# Fitting an antibody to a ubiquitin-related modifier, swap by swap

The target is the ubiquitin-related modifier 1 homolog from Paramecium, and the binder is an antibody Fv. Every structure and change in binding described here is computed, not measured.

Target: MKIIVDFGGGLDICFENKKELTLEFEEQQIKMTDLITRLKTLCNPKKLDFFYTQQLRPGILVLINDADWELEDKEEAQLQHNDRVSFISTLHGG

Starting design: VH: EVQLQQSGPELVKPGASVKISCKASGYTLTYSIVNWVKQSPEKSLEWIGEMVTLLGKTTYNQNFKAKATLTVDQSSSTAYMQLKSLTSEDSAVYYCARHNFRPSDNEELNKEVWGTGTTVTVSS VL: DIQMTQSPASLSASVGATVTITCRTSENIGEFLAWYQQRQGKSPQLLVYAADDLEDGVPSRFSGSGSGTQYSLKINSLQSEDVARYYCQHGYYHPLTFGGGTQLEIK

Predicted structure:
């Protein structure tokens, strides 16, 4: 399956300044936690603290198809082929 | 030209309310985060809160939760902050500041932009 | 809340000098630190975010550095237009807080 990921609020710096990634998974069904695990491996290790420590950095907004992930069971949210997931920093002045 | 135009200065009495506007000229605030900041006469800066405009989601500094209310009108691309029960300690310059959380093809929209500032003076 | 201790409170230097402003934080903020410049009578403007990344259009004579609880803004080859008040600000968690500011003057 294919998931489209975009980054806002300067988080693209953690991912080689790429504003959008297209990620492919062998599974037919994945959870948000599976997506986050993949993103941690793609994140620049020197910038990982801007993204994830023991959890997503507080103040990162997560959208699934422009809806707040809190409406979709957060880390347990089920993702569908071609879903767009946005990770947005809301906590720094840039 | 990417600008945030704020409403003009306010001279008000203690106990009054004011509503400060912060207008995006020539662009929308759909994918914006709008922060509000107080600058005291002593030049200290305090963060008041933020508005995630797509969701209408606000987060407040606890020190301002009883003082400030943040809103946005998407159709007019204008963010607002209402301050109530004003005292002389509320006399300050208030700024809005905006950044987009989704990149635009217009690179000027990808920068953080501060409003022009609104001076509030609470008379004794 | 994270306390931001900025030093010096004021600074005077000649055109062409190199100056450094420091910001100490009460806890580790993971490099979620920004620097702002505010010229007299103007709004603040972002100079540096993520501790060491320059905002687009900021002159390269400005640089940020630091980690953990210790951060610095450095201005090489000081220009007369750099007369301003400078603030650090953390973005690690809510509430966002600012340093007390540093007034930079040309002597």
């Amino acid at each position: 399956m294919k998931i489209i990921v975009d980054f806002g609020g300067g988080l693209d710096i953690c991912f080689e300044n790429k504003k959008e990634l297209t990620l492919e998974f062998e599974e037919q069904q994945i959870k948000m936690t599976d997506l986050i695990t993949r993103l941690k491996t793609l994140c620049n290790p020197k910038k990982l603290d801007f993204f994830y420590t023991q959890q997503l950095r507080p103040g990162i907004l997560v959208l699934i198809n422009d809806a707040d992930w809190e409406l979709e069971d957060k880390e347990e949210a089920q993702l569908q082929h071609n879903d767009r997931v946005s990770f947005i920093s809301t906590l720094h002045g840039g | 030209e990417v600008q945030l135009q704020q409403s003009g200065p306010e001279l008000v009495k203690p106990g009054a309310s004011v509503k400060i506007s912060c207008k995006a000229s020539g662009y929308t605030l759909t994918y914006s985060i709008v922060n509000w900041v107080k600058q005291s006469p002593e030049k200290s800066l305090e963060w008041i809160g933020e508005m995630v405009t797509l969701l209408g989601k606000t987060t407040y500094n606890q020190n301002f939760k009883a003082k400030a209310t943040l809103t946005v009108d998407q159709s007019s691309s204008t963010a607002y902050m209402q301050l109530k029960s004003l005292t002389s300690e509320d006399s300050a310059v208030y700024y809005c500041a905006r950044h987009n959380f989704r990149p635009s093809d217009n690179e000027e929209l990808n920068k953080e932009v501060w409003g022009t500032g609104t001076t509030v003076t609470v008379s004794s | 809340d994270i306390q931001m201790t900025q030093s010096p409170a004021s600074l005077s230097a000649s055109v062409g000098a190199t100056v450094t402003i420091t910001c100490r934080t009460s806890e580790n903020i993971g490099e979620f630190l920004a620097w702002y410049q505010q010229r007299q009578g103007k709004s603040p403007q972002l100079l540096v975010y993520a501790a060491d990344d320059l905002e687009d259009g900021v002159p390269s004579r400005f640089s940020g550095s630091g980690s953990g609880t210790q951060y610095s803004l450095k201005i090489n080859s000081l220009q007369s237009e750099d007369v301003a008040r400078y603030y650090c600000q953390h973005g690690y968690y809510h509430p966002l807080t600012f340093g007390g500011g540093t007034q930079l003057e040309i002597k």

Numbering runs sequentially along each chain. Residues marked VH or VL belong to the antibody, and all others to the target.

At the start, VH Leu55 and VH Phe101 cover the target's strand residues Leu61, Leu63 and Ile88. Beside them, VH Lys57 pairs with Asp68 and VH Arg102 with Asp66. VL Phe32 lies against Phe50 and Arg57, and both chains meet the target's C-terminal tail, which runs from Thr90 to Gly94.

Each trial makes swaps in the template, the best design so far.

## Trial 1

Problem: VH His99 grazes His92 and Gly94, and VH Phe101 rests on Ile88. With VH His99→Ser and VH Phe101→Ile, would the complex be more or less stable?

Solution: About equally stable, by prediction, so the template stays. VH Ile101 still covers Ile88, suggesting that another sizeable hydrophobic residue can serve here.

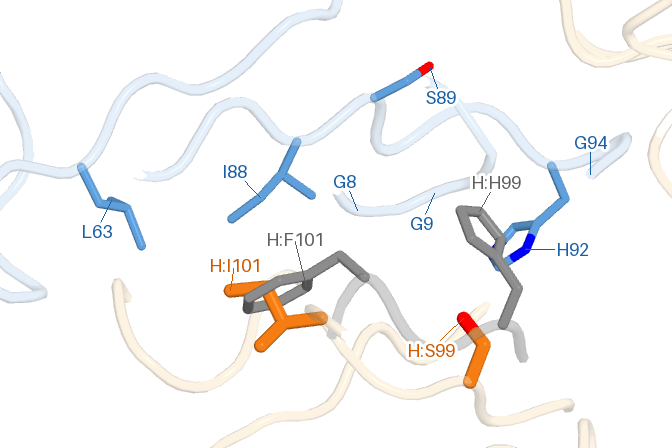
VH His99→Ser and Phe101→Ile near Ile88 and His92, with old side chains gray, new ones orange and target residues blue. In every panel, a dashed line is a polar contact in that particular model; only those that persist from model to model count as bonds in the text.

## Trial 2

Problem: VH Glu50 hydrogen-bonds to Thr90, while VL Asp53 has no steady contact. Would ordering VH Glu50→Met with VL Asp53→Gly give me a better binder?

Solution: No, a predicted equivalent, and neither swap is kept. VH Met50 leans against Thr90, perhaps making up for the lost hydrogen bond. VL Gly53 stays out of contact.

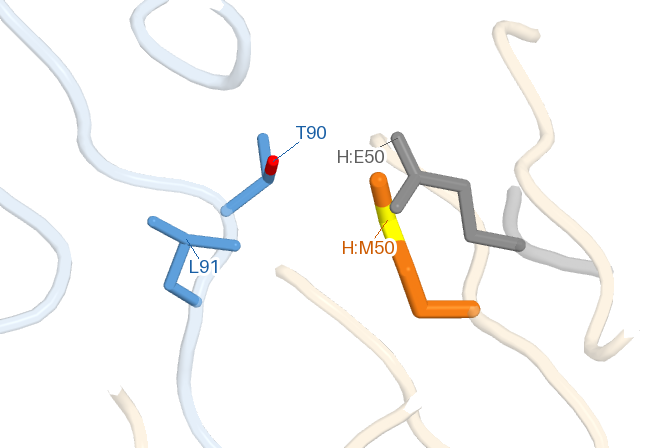
VH Glu50→Met beside Thr90 and Leu91.

## Trial 3

Problem: VH Leu54 touches Asp66, and VH Phe101 covers Ile88. Does a variant with VH Leu54→Asn and VH Phe101→Gly retain less affinity than the template?

Solution: Yes, it is predicted to retain less, and is dropped. Both new residues only brush the target. Losing hydrophobic cover over the strands is a plausible cause, though either swap could be responsible.

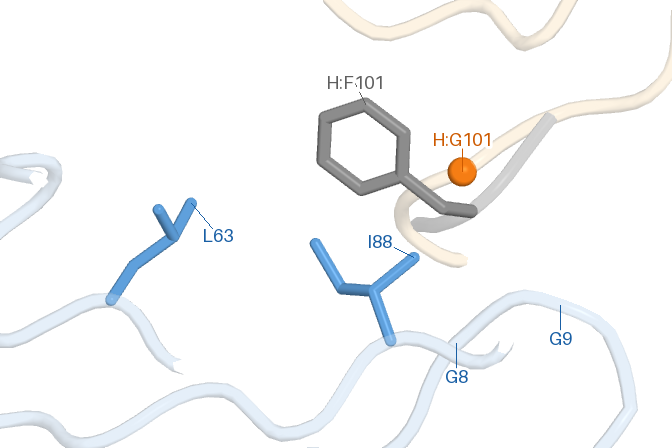
VH Phe101→Gly with Gly8, Gly9, Leu63 and Ile88.

## Trial 4

Problem: VH Phe101 sits on Ile88, and the backbone of VL Gly91 hydrogen-bonds to Arg57. How would VH Phe101→Ser with VL Gly91→Arg change the interaction?

Solution: It is predicted to weaken, so the template stands. VH Ser101 still reaches Ile88 but offers little hydrophobic surface. VL Arg91 meets Leu91, gives up the Arg57 bond and may crowd the tail.

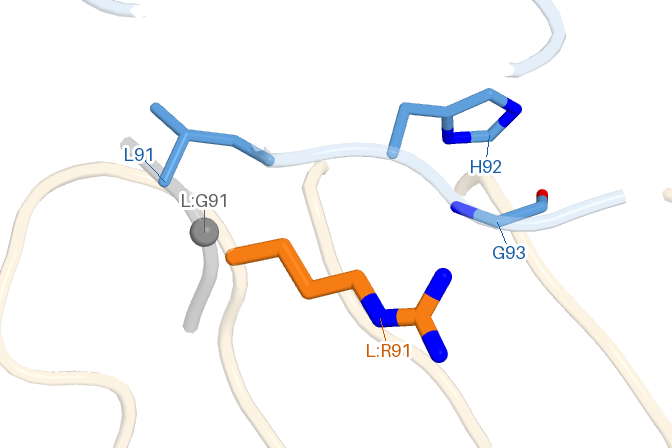
VL Gly91→Arg beside Leu91, His92 and Gly93.

## Trial 5

Problem: VL Asp53 makes no lasting contact. If VL Asp53→Tyr went in, would the complex be more or less stable?

Solution: About equally stable in the model, so the swap is set aside. The tyrosine reaches Ile13 and hydrogen-bonds to Asn17, but VH Leu54 leaves Asp66, possibly cancelling the gain.

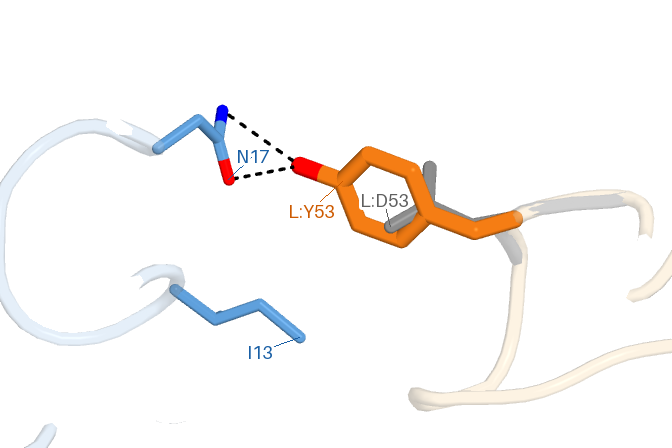
VL Asp53→Tyr near Ile13 and Asn17, with the old binder overlaid on the new pose.

## Trial 6

Problem: VH Ile33 touches Thr90, VH His99 skims the tail, and VH Asn110 and VL Asp53 have no steady partners. Would VH Ile33→Leu, VH His99→Asn, VH Asn110→Asp and VL Asp53→Glu make a better binder?

Solution: No, the prediction is an equivalent one, and nothing carries forward. VH Leu33 adds Ile88 and VL Glu53 forms a salt bridge with Lys47, while VH Glu50 loses its bond to Thr90. These changes may offset each other.

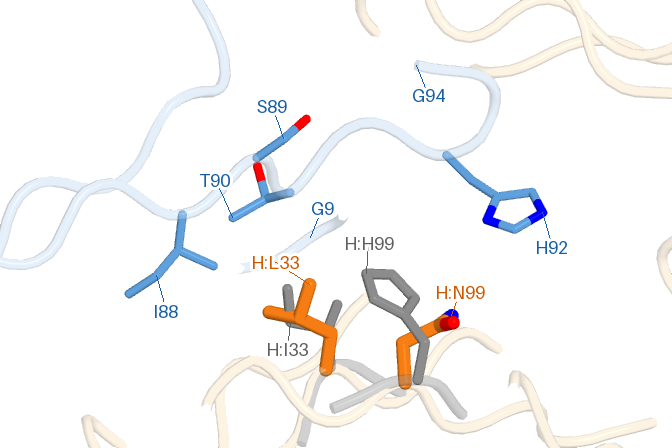
VH Ile33→Leu and His99→Asn near Ile88, Thr90 and His92.

## Trial 7

Problem: VH Tyr31 grazes Asp66, VH His99 the tail and VL Gly30 Phe50, while VL Glu31 is unengaged. Do VH Tyr31→Lys, VH His99→Ser, VL Gly30→Ser and VL Glu31→Gln leave less affinity?

Solution: Yes, less is predicted, and the set is discarded. No new residue makes a firm contact. Elsewhere, VH Leu55 slips off Asp68 and VL Leu96 off Leu91, which may explain the decline.

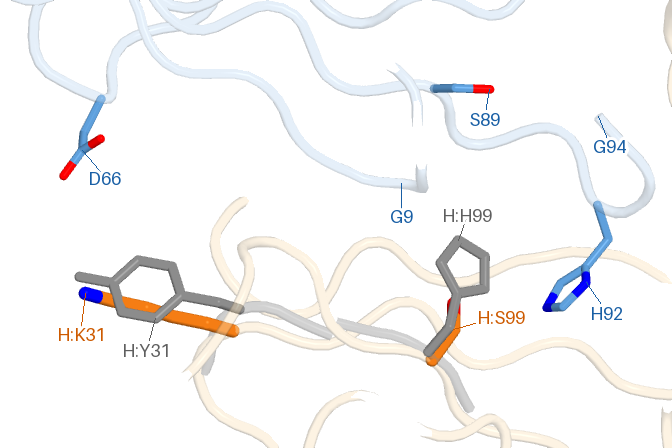
VH His99→Ser and Tyr31→Lys with Asp66, His92 and Gly94.

## Trial 8

Problem: VH Leu55 covers Leu61, Leu63 and Asp68, and VL Asp53 is free. VL Gly91 bonds to Arg57, which VL Tyr92 brushes. How would VH Leu55→Ile, VL Asp53→Tyr, VL Gly91→Thr and VL Tyr92→Met change the interaction?

Solution: They are predicted to strengthen it, and this becomes the template. VH Ile55 keeps the same partners, and VL Tyr53 reaches Ile13. The backbones of VL Thr91 and VL Met92 bond to Arg57, and the threonine also nestles against Leu91. That closer fit may help, but this trial cannot assign credit.

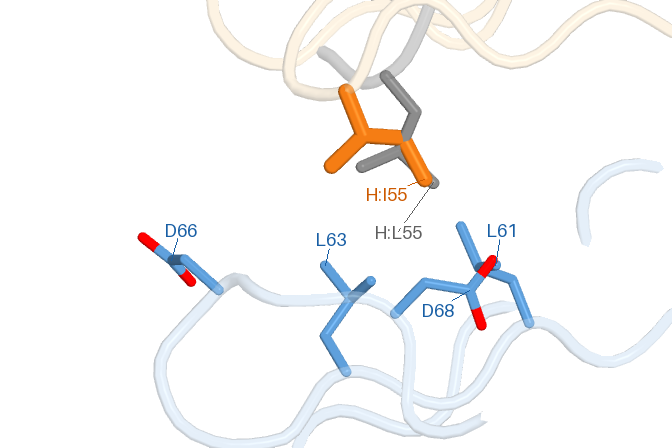
VH Leu55→Ile among Leu61, Leu63, Asp66 and Asp68.

## Trial 9

Problem: VL Glu31 now pairs with Lys47 and touches Phe50. With VL Glu31→Leu, would the complex be more or less stable?

Solution: Its computed stability is about the same, so glutamate stays. Leucine lies against Ile13 and Phe50, apparently an even trade of salt bridge for hydrophobic contact.

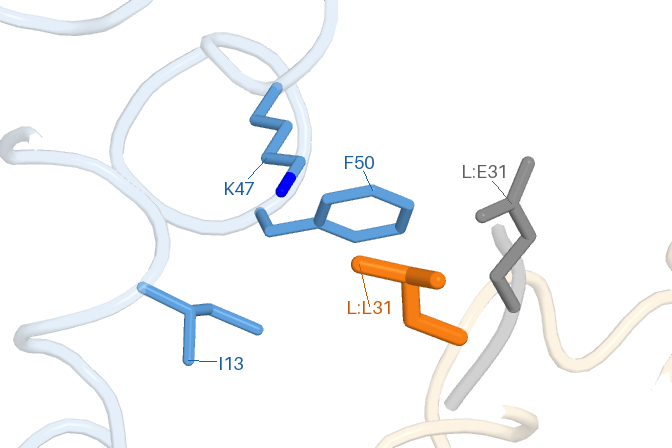
VL Glu31→Leu near Ile13, Lys47 and Phe50.

## Trial 10

Problem: VH Ile33 touches Thr90, VH Ile55 covers Leu61 and Leu63, VL Phe32 meets Phe50 and Arg57, and VL Thr91 holds Arg57 and Leu91. Would VH Ile33→Tyr, VH Ile55→Val, VL Phe32→Val and VL Thr91→Asn give me a better binder?

Solution: No, a far worse one by prediction, and it is dropped. VH Tyr33 gains Gly9 and Ile88, but VH Val55 hardly reaches the leucines. VL Val32 shifts to Leu91, VL Asn91 shifts to His92, and the backbone bonds to Arg57 disappear. Several footholds probably loosen together.

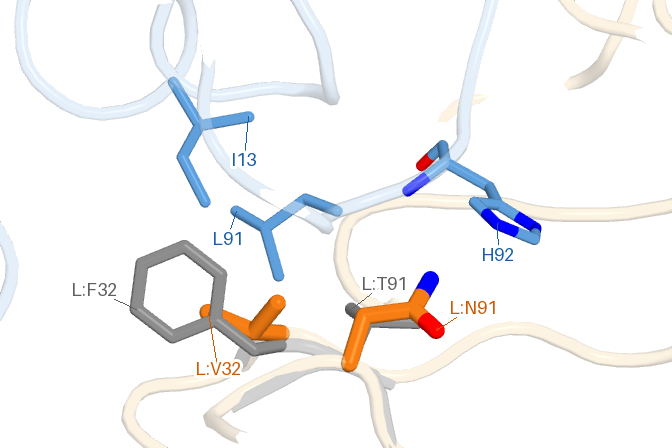
VL Thr91→Asn and Phe32→Val near Ile13, Leu91 and His92, with the old binder overlaid on the new pose.

## Trial 11

Problem: VH Gly56 has no steady contact, and VH His99 rests against His92. Does a variant with VH Gly56→Arg and VH His99→Arg retain less affinity?

Solution: No, it is predicted to hold more, and both swaps join the template. VH Arg99 still lies against His92, VH Arg56 finds no partner, and VL Thr91 gains Gly93. These modest contact changes do not clearly explain the improvement.

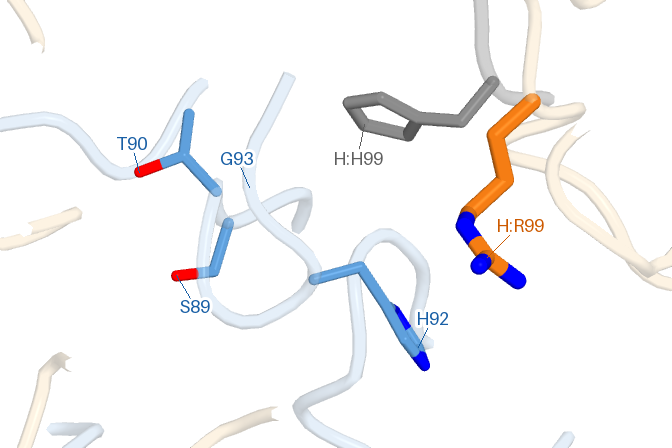
VH His99→Arg beside Thr90, His92 and Gly93.

## Trial 12

Problem: VH Glu107 pairs with Lys19, and VL Phe32 touches Phe50, Arg57 and Leu91. VL Tyr53 meets Ile13 and Lys47, while VL Thr91 bonds to Arg57 and Thr90. How would VH Glu107→Val, VL Phe32→Tyr, VL Tyr53→Glu and VL Thr91→Ile change the interaction?

Solution: The model says they weaken it, so none is kept. VL Tyr32 adds hydrogen bonds and VL Glu53 pairs with Lys47. However, the Lys19 salt bridge goes and VL Ile91 lacks the threonine's hydrogen bonds, losses that probably outweigh the gains.

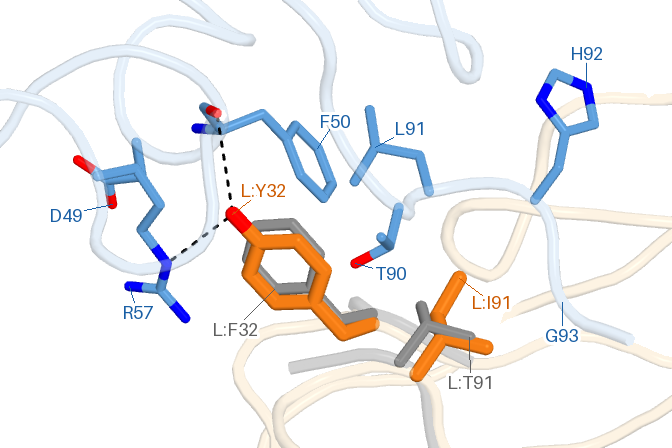
VL Phe32→Tyr and Thr91→Ile with Phe50, Arg57, Thr90 and Leu91.

## Trial 13

Problem: VH Ile55 covers Leu61 and Leu63, VH Arg99 meets His92, VL Thr91 holds the tail, and VL Met92 bonds to Arg57. With VH Ile55→Leu, VH Arg99→His, VL Thr91→Gly and VL Met92→Tyr, would the complex be more or less stable?

Solution: Less stable, as modelled, so these reversions are dropped. VL Tyr92 keeps the Arg57 bond, but VH Leu55 leaves Leu61, and VH His99 and VL Gly91 only skim the tail. Looser packing is the likely cost.

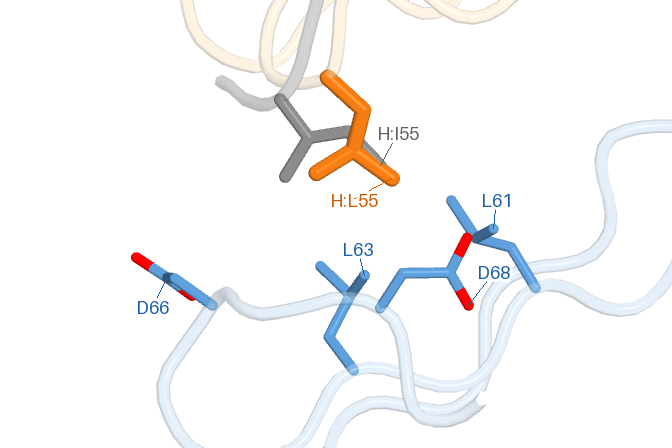
VH Ile55→Leu among Leu61, Leu63, Asp66 and Asp68.

## Trial 14

Problem: VL Thr91 hydrogen-bonds to Arg57 and Thr90 and touches Gly93. Would VL Thr91→Gly alone give me a better binder?

Solution: No, it is predicted to be worse, and threonine stays. The pose shifts, and the glycine bonds to the backbone of His92 instead. This single swap suggests that the threonine side chain helps hold the tail in place.

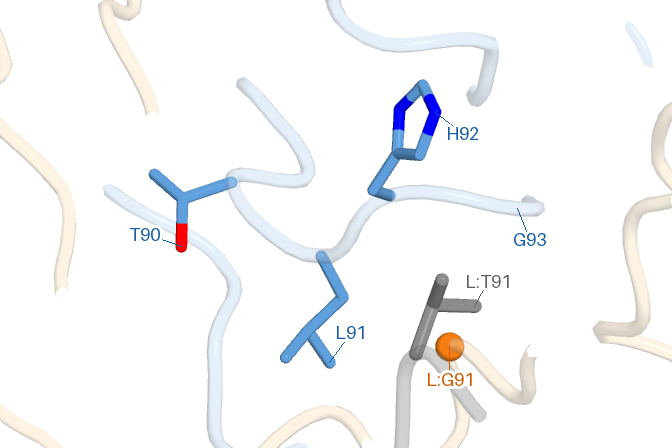
VL Thr91→Gly beside Thr90, Leu91, His92 and Gly93.

## Trial 15

Problem: VH Asn35 touches the terminal Gly94. Does the VH Asn35→Leu variant retain less affinity?

Solution: Yes, the computed affinity falls, so asparagine remains. Leucine still touches Gly94, but VL contacts along Leu91, His92 and Gly93 rearrange. The polar end of the chain may prefer a polar neighbour.

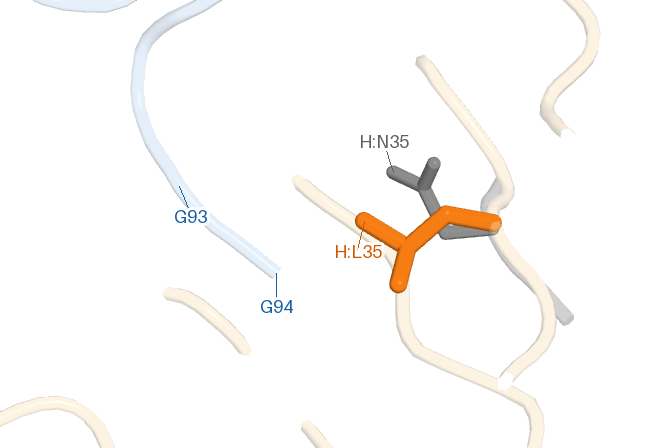
VH Asn35→Leu beside Gly93 and Gly94.

## Trial 16

Problem: VH Leu54 lies against Asp66, and VL Thr91 holds Arg57, Thr90 and Gly93. How would VH Leu54→Arg with VL Thr91→Tyr change the interaction?

Solution: It is predicted to weaken greatly, and the template stands. VH Arg54 does form a salt bridge with Asp66. But VL Tyr91 lies against Leu91 and His92 without the old hydrogen bonds, and VL Glu31 and VL Ala50 lose Phe50. The ring may be too bulky, although it is not tested alone.

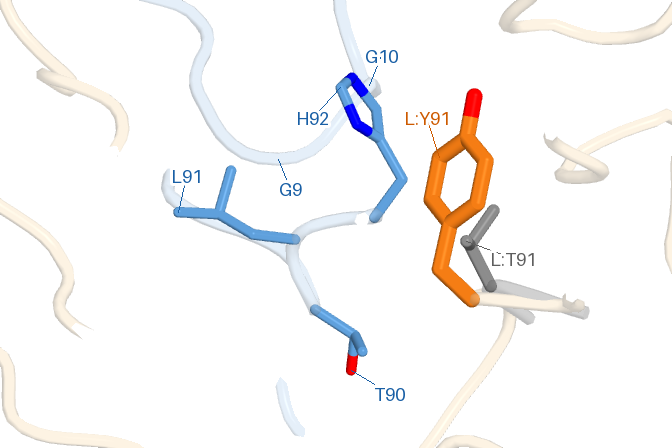
VL Thr91→Tyr near Thr90, Leu91 and His92, with the old binder overlaid on the new pose.

## Trial 17

Problem: VL Phe32 touches Phe50, Arg57 and Leu91. If VL Phe32→Thr went in, would the complex be more or less stable?

Solution: More stable, by prediction, and it becomes the template. Threonine gives up Arg57 but keeps Phe50 and Leu91, while VL Thr91 gains Leu91 and VL His94 gains Thr90. A smaller residue may let the tail settle closer. Valine, also small, loses Phe50 in trial 10, though other swaps cloud that comparison.

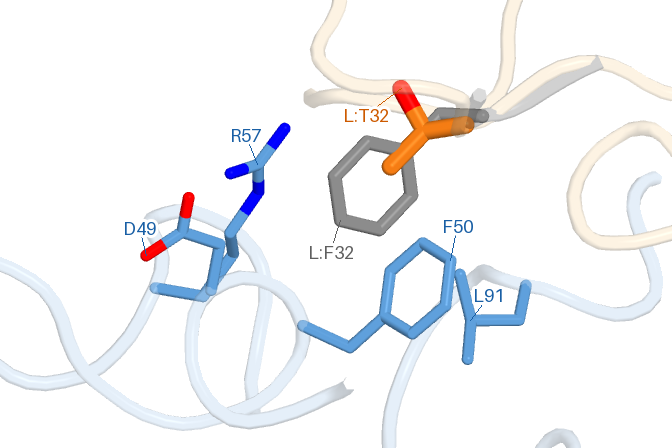
VL Phe32→Thr among Asp49, Phe50, Arg57 and Leu91.

## Trial 18

Problem: VH Lys57 pairs with Asp68, and VH Pro103 rests against Lys19. Would ordering VH Lys57→Thr with VH Pro103→Gly give me a better binder?

Solution: No, the predicted binder is far worse, and both swaps are dropped. Neither new residue holds a contact, and VH Ile55 loses Leu61. The missing salt bridge and a floppier CDR-H3 loop could both contribute.

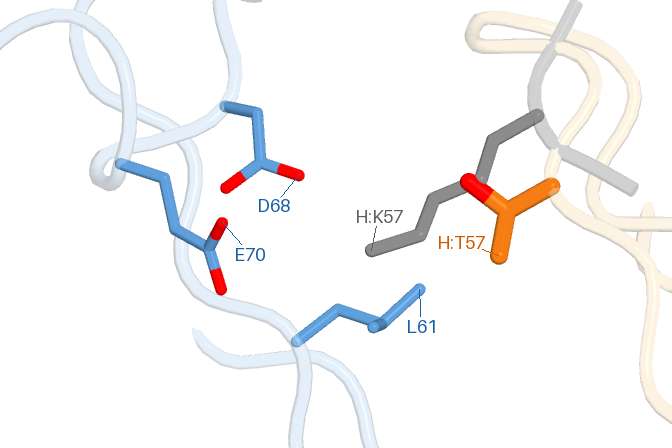
VH Lys57→Thr near Leu61, Asp68 and Glu70.

## What this target wants

The best design is the template from trial 17, predicted with a confident interface to bind far better than the start. It carries VH Ile55, Arg56 and Arg99, and VL Thr32, Tyr53, Thr91 and Met92.

Final design: VH: EVQLQQSGPELVKPGASVKISCKASGYTLTYSIVNWVKQSPEKSLEWIGEMVTLIRKTTYNQNFKAKATLTVDQSSSTAYMQLKSLTSEDSAVYYCARRNFRPSDNEELNKEVWGTGTTVTVSS VL: DIQMTQSPASLSASVGATVTITCRTSENIGETLAWYQQRQGKSPQLLVYAADYLEDGVPSRFSGSGSGTQYSLKINSLQSEDVARYYCQHTMYHPLTFGGGTQLEIK

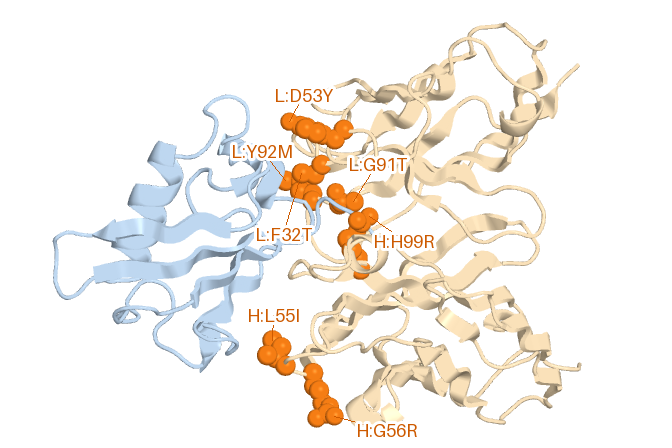
The final complex, with the target pale blue, the binder pale orange and side chains changed from the start as orange spheres.

The predictions favor a close, partly polar cradle for the tail. The clearest evidence, from single swaps, supports threonine at VL 91 and VL 32 and asparagine at VH 35. VH Arg99 lies alongside, bonding to His92.

Over Leu61, Leu63 and Ile88, they favor substantial hydrophobic side chains such as VH Ile55 and VH Phe101. The neighbouring acids suit positive partners: VH Lys57 for Asp68, and VH Arg102 for Asp6 and Asp66. Support here comes from contacts and combined swaps, so it is less certain.

The modelled results argue against glycine or bulky residues at VL 91, leucine at VH 35, tiny residues at VH 101, and removing VH Lys57 and VH Pro103 together. VL 31 and VL 53 are more forgiving, and a new contact there does not by itself improve predicted binding.